User: A glycine sits among large hydrophobic side chains on one helix of my target, an SRPBCC family protein. How does the starting minibinder meet that surface?

Target: MRDHTSWGATEAECHLSYPCDQHISQPYDSHHRAIDVAAPVPLAFRWLCQLKVSAYTYGRQGRSPRTLTPGVERLAVGQRFLAFDLVEFEENRHLTGVTYPAARRRYGQIAITYQVEPRGENASRYVVRLNSARRKGVGRPLGDLLATGDGFMMRKQLQTLKALAERDAAGAQMQEGDG

Starting binder: SEEDMKMFLEFAELFKKVIKKAFKEGLVDDEDKFKKQVYNLFAYFYRGLGLKDEEEFKKRFKKLWSEV

Reply: Its two helices lie against the stripe formed by that glycine, Gly149, and the target's Pro141, Leu142, Leu145, Leu146, Phe152 and Met153. All structures and outcomes here are computed predictions, with no experimental test behind them. Each step alters the best binder so far, called the template.

User: What happens with Val18Tyr and Gln37Phe in the binder?

Reply: Val18 touches target Asp144 and Leu145, while Gln37 rests on target Leu142. The variant ranks far worse and cannot be placed reliably on the target. Two new rings may crowd the interface, but their effects cannot be separated.

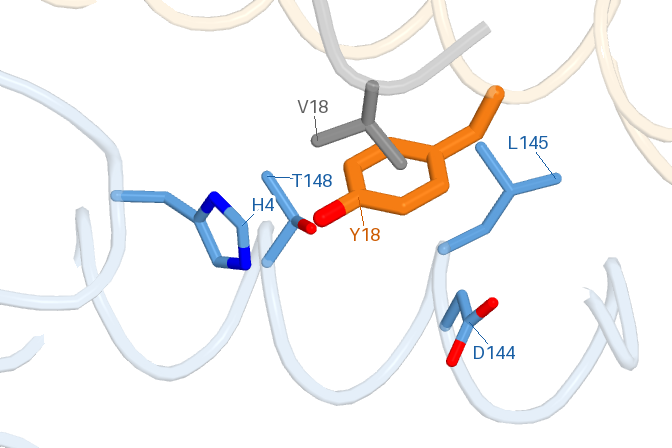
Val18Tyr is shown with the old side chain gray, the new one orange, and target His4, Asp144, Leu145 and Thr148 blue. Only one of the repeated predictions is pictured each time, with dashes for its possible hydrogen bonds; the description keeps to bonds found in a majority of the models.

User: And Lys21Glu with Leu41Lys?

Reply: Lys21 has no lasting contact, whereas Leu41 lies against target Leu145. This pair comes out behind the template. The binding arrangement is uncertain, though putting a charge against a leucine is a plausible cost.

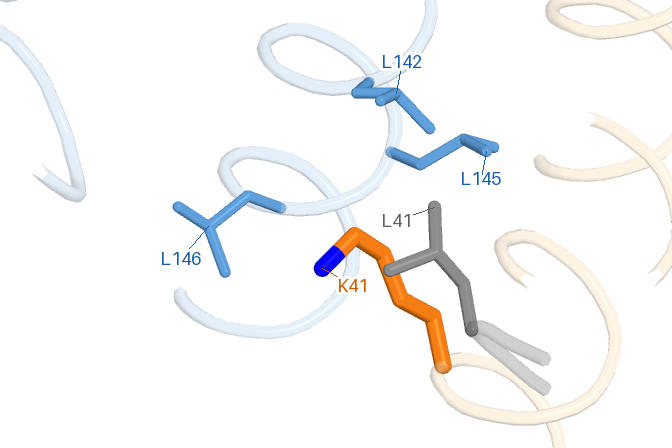
Leu41Lys appears beside target Leu142, Leu145 and Leu146.

User: What about Phe11Tyr and Phe34Arg?

Reply: Phe11 covers target Gly149 and Phe152, and Phe34 covers target Pro141, Leu142 and Leu145. The variant is predicted to bind much more weakly, and no dependable complex emerges. Both substitutions bring polar groups to hydrophobic patches, where they may lose water without gaining a partner.

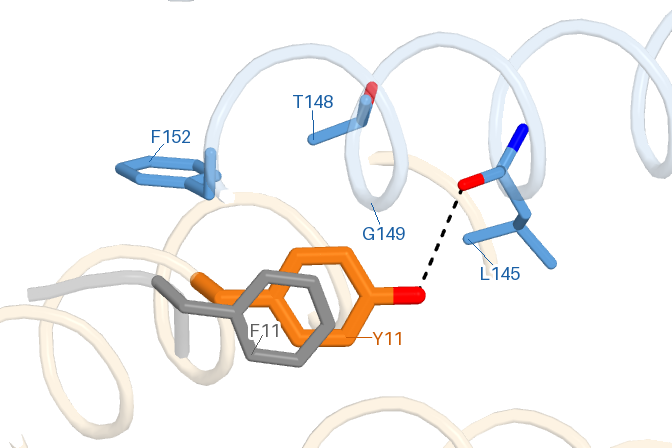
Phe11Tyr is drawn with target Leu145, Thr148, Gly149 and Phe152.

User: How do Phe11Leu and Asp29Leu fare?

Reply: Phe11 again starts on target Gly149 and Phe152, while Asp29, in the binder's loop, only grazes target Val138. The design ranks better and becomes the template. Leu11 keeps both partners, Leu29 settles against Val138, and binder Phe15 gains target Thr148. Trading a charge for a hydrophobic side chain beside valine probably helps, although either substitution could be responsible.

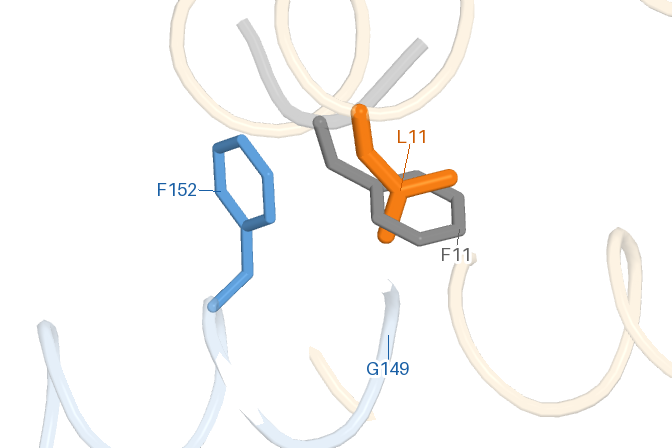
Phe11Leu is shown with target Gly149 and Phe152.

User: What do Ile19Leu and Tyr44Phe do?

Reply: Ile19 touches target Leu145, and Tyr44 has no consistent partner. The pair is predicted to bind more tightly, so both substitutions carry forward. Leu19 still meets Leu145 and Phe44 makes no regular contact at this step, leaving the gain unexplained.

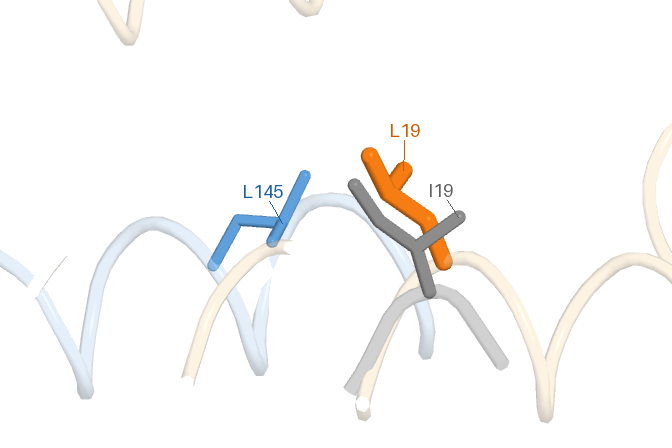
Ile19Leu appears next to target Leu145.

User: Suppose the step is Gln37Val with Phe45Glu?

Reply: Gln37 lies on target Leu142, and Phe45 spans target Leu146, Gly149 and Met153. The result falls far behind. Glu45 retains only Gly149 and Val37 hardly reaches Leu142. Binder Phe34 also loses Leu142, and binder Val38 loses target Leu145. Glycine leaves room for a broad ring, and a carboxylate is probably a poor filler for that hydrophobic hollow.

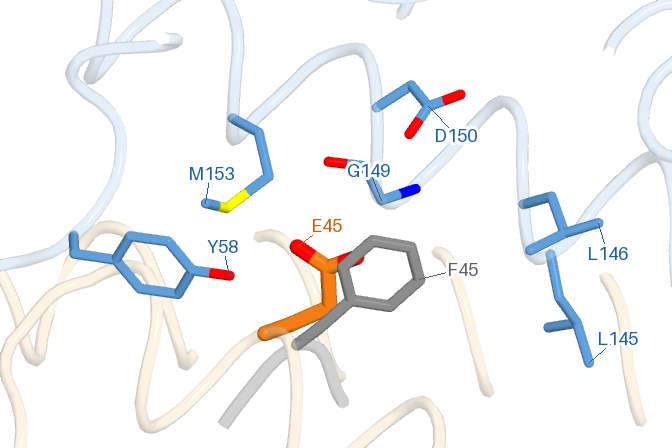
Phe45Glu is drawn among target residues including Leu146, Gly149, Asp150 and Met153.

User: And Leu41Met with Phe45Val?

Reply: Leu41 contacts target Leu145, next to the Leu146, Gly149 and Met153 patch under binder Phe45. This variant ranks far worse. Met41 spreads over target Leu142, Leu145 and Leu146, but Val45 touches only Gly149. Valine is hydrophobic but seems too short to bridge the patch, and the contacts gained elsewhere apparently do not compensate.

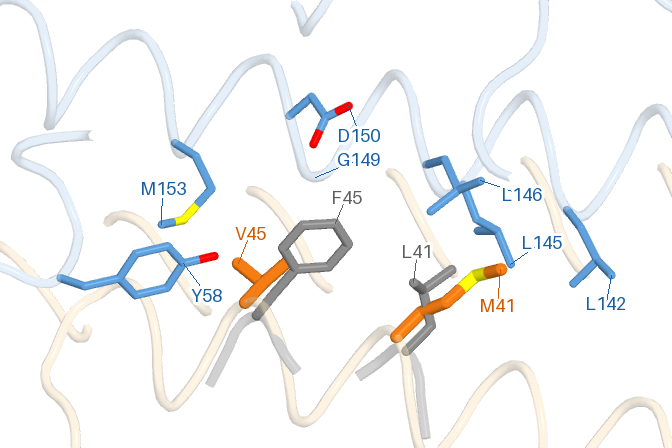
Phe45Val and Leu41Met are shown with target residues including Leu142, Leu145, Leu146, Gly149 and Met153.

User: What comes of Phe45Met and Leu49Tyr?

Reply: Both original residues touch target Met153, with Phe45 also covering Leu146 and Gly149. Predicted binding is much weaker. Met45 holds Gly149 and Met153 but misses Leu146. Tyr49 lies against target Phe152 and Met153 and hydrogen bonds to the Phe152 backbone. A flexible chain may fill the hollow less well than a flat ring, though the tyrosine could carry its own cost.

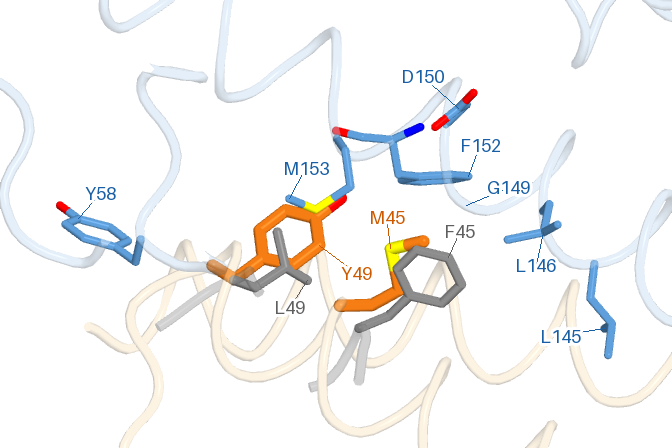
Phe45Met and Leu49Tyr appear with target residues including Leu146, Gly149, Phe152 and Met153.

User: How about Glu10Tyr and Phe45Gln?

Reply: Glu10 leans on target Phe152 and forms a salt bridge with target Arg155, while Phe45 occupies the hollow over Gly149. The design comes out far behind, with no trustworthy placement from which to read contacts. Giving up both a charge pair and a hydrophobic ring is the likely reason.

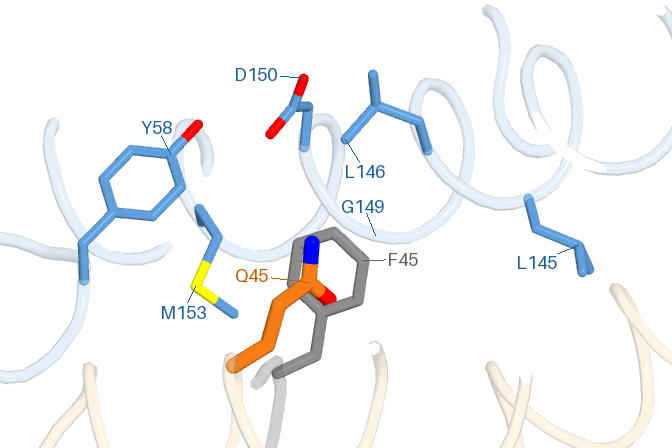
Phe45Gln, overlaid on the template's pose, is shown near target Leu146, Gly149 and Met153.

User: What is the effect of Leu11Val with Arg47Ser?

Reply: In this template Leu11 touches target Phe152, and Arg47 has no stable contact. The pair ranks far worse. Val11 still meets Phe152 and Ser47 stays unengaged, so the contacts offer no explanation. Valine and serine both favor helices less than the residues they replace, which might unsettle the binder.

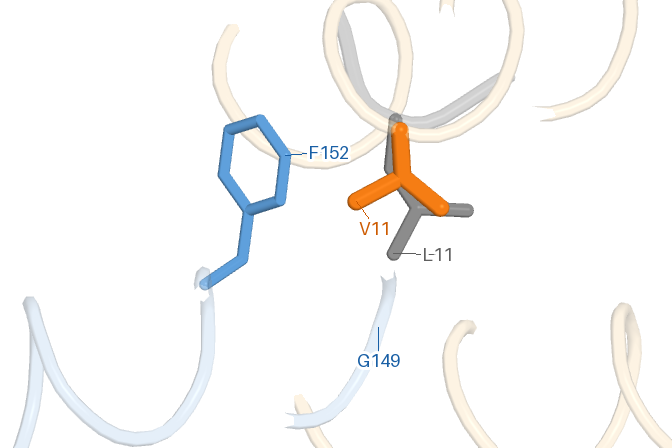
Leu11Val is drawn beside target Gly149 and Phe152.

User: And Leu14Val together with Leu49Phe?

Reply: Leu14 sits against target His4, Thr148 and Phe152, and Leu49 against target Met153. The variant is predicted to bind more weakly. Val14 keeps the same partners, and Phe49 adds target Tyr58 and Phe152, so lost contacts do not account for it. A branched valine in the helix or a bulky ring at 49 may fit less comfortably.

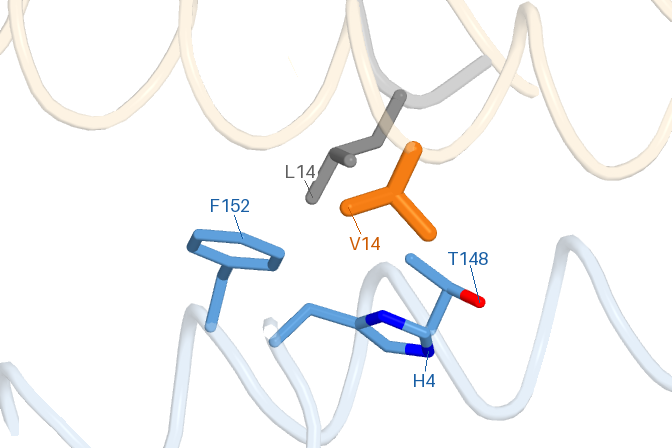
Leu14Val appears with target His4, Thr148 and Phe152.

User: What about Leu14Glu and Val18Leu?

Reply: Leu14 starts on target His4, Thr148 and Phe152, and Val18 on target Asp144 and Leu145. This design comes out ahead and is the new template. Glu14 preserves its packing and adds a hydrogen bond to His4, while Leu18 extends to Thr148. The backbone of binder Gly48 gains hydrogen bonds to target Thr57 and Tyr58, although binder Val38 leaves Leu145. Glutamate plausibly suits this spot because its stem can pack while its tip meets histidine, but the longer reach of Leu18 may matter as much.

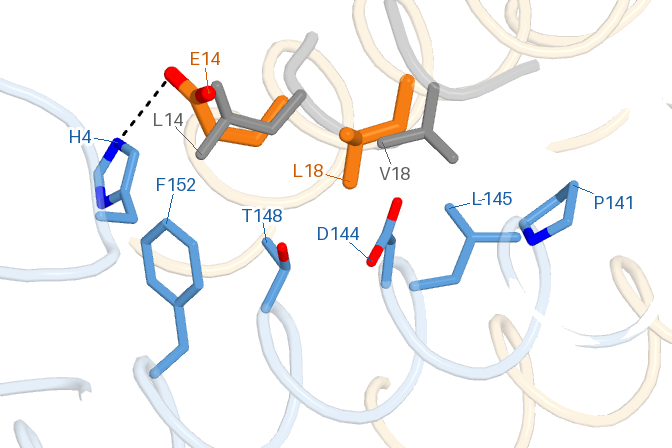
Leu14Glu and Val18Leu are shown with target His4, Pro141, Asp144, Leu145, Thr148 and Phe152.

User: How does Glu10Arg with Leu49Tyr compare?

Reply: Glu10 touches target Phe152 and pairs with Arg155, and Leu49 now contacts target Met153 and Lys156. The variant ranks far worse than the template. Arg10 stays on Phe152 but puts a positive charge near Arg155. Tyr49 keeps Met153 and trades Lys156 for target Tyr58, while binder Glu14 loses His4 and Thr148. Charge repulsion is a likely contributor, though the tyrosine may share the blame.

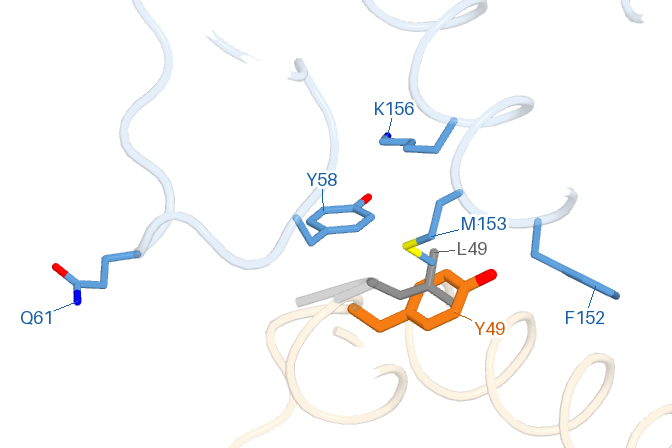
Leu49Tyr is drawn with target Tyr58, Gln61, Phe152, Met153 and Lys156.

User: What follows from Met7Asn and Gly48Leu?

Reply: Met7 rests on target Phe152 and Arg155. The Gly48 backbone hydrogen bonds with target Thr57, Tyr58, Gly59 and Gln61. The prediction puts this pair far behind. Asn7 hydrogen bonds to Tyr58, and Leu48 touches Tyr58 and Met153 without the former backbone bonds. Binder Asp4 and Leu49 lose target Lys156, and binder Phe44 loses the Tyr58 contact it has in this template. A side chain at 48 probably blocks close approach to the target's loop, though losing the methionine may also count.

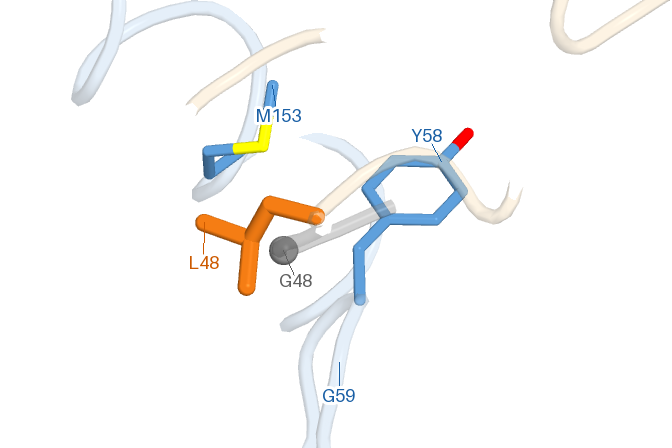
Gly48Leu appears beside target Tyr58, Gly59 and Met153.

User: And Met5Phe with Leu19Ile?

Reply: Met5 has no persistent contact, and Leu19 touches target Leu145. The ranking is essentially unchanged, so the template stays. Phe5 finds no partner and Ile19 keeps Leu145. A salt bridge appears between binder Glu25 and target Arg140 without evident benefit. Position 19 seems to accept either isomer, which hints that Tyr44Phe matters in the earlier pairing, though neither step isolates it.

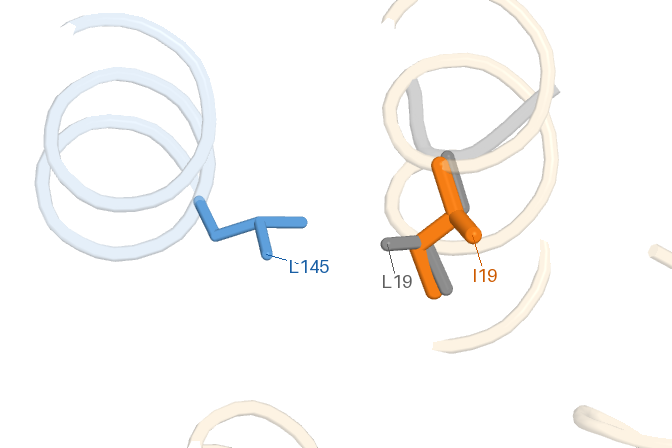
Leu19Ile is shown next to target Leu145.

User: Which design is best overall?

Reply: It is the template carrying Phe11Leu, Leu14Glu, Val18Leu, Ile19Leu, Asp29Leu and Tyr44Phe. It ranks far better than the start, and its interface is predicted with confidence.

Its sequence is: SEEDMKMFLELAEEFKKLLKKAFKEGLVLDEDKFKKQVYNLFAFFYRGLGLKDEEEFKKRFKKLWSEV

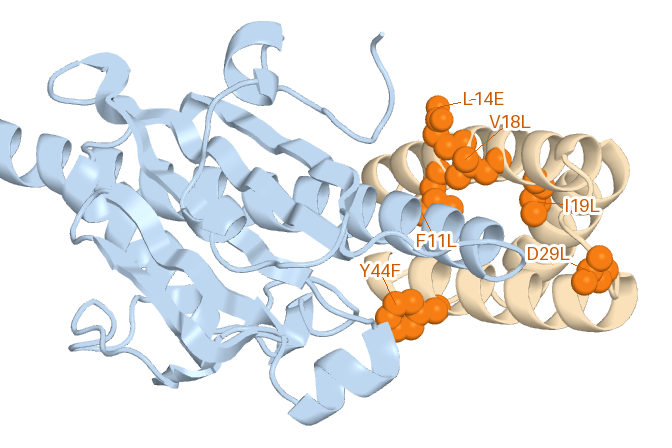
The whole complex shows the target in pale blue and the binder in pale orange, with side chains that differ from the start as orange spheres.

User: So what does this target want from a binder?

Reply: The predictions favor hydrophobic cover along the target's helix. Binder Phe45 bridges Leu146, Gly149 and Met153, and every variant replacing it ranks far worse. Binder Phe15, Leu18, Leu19 and Leu41 surround target Leu145, while Met7 and Leu11 meet target Phe152. At the other end, Phe34 covers target Pro141 and Leu142, and Leu29 meets target Val138.

Around that core, they favor matched polar groups: binder Asp4, Glu10 and Glu14 facing target Lys156, Arg155 and His4, respectively. Glycine at 48 lets the binder's backbone reach the loop around target Tyr58.

Because substitutions come in pairs, the cautions are inferences. The predictions disfavor charges at binder positions 34, 41 and 45, a positive residue at 10, valine at 11 or 14, bulk at 48, and aromatic rings at 18, 37 or 49.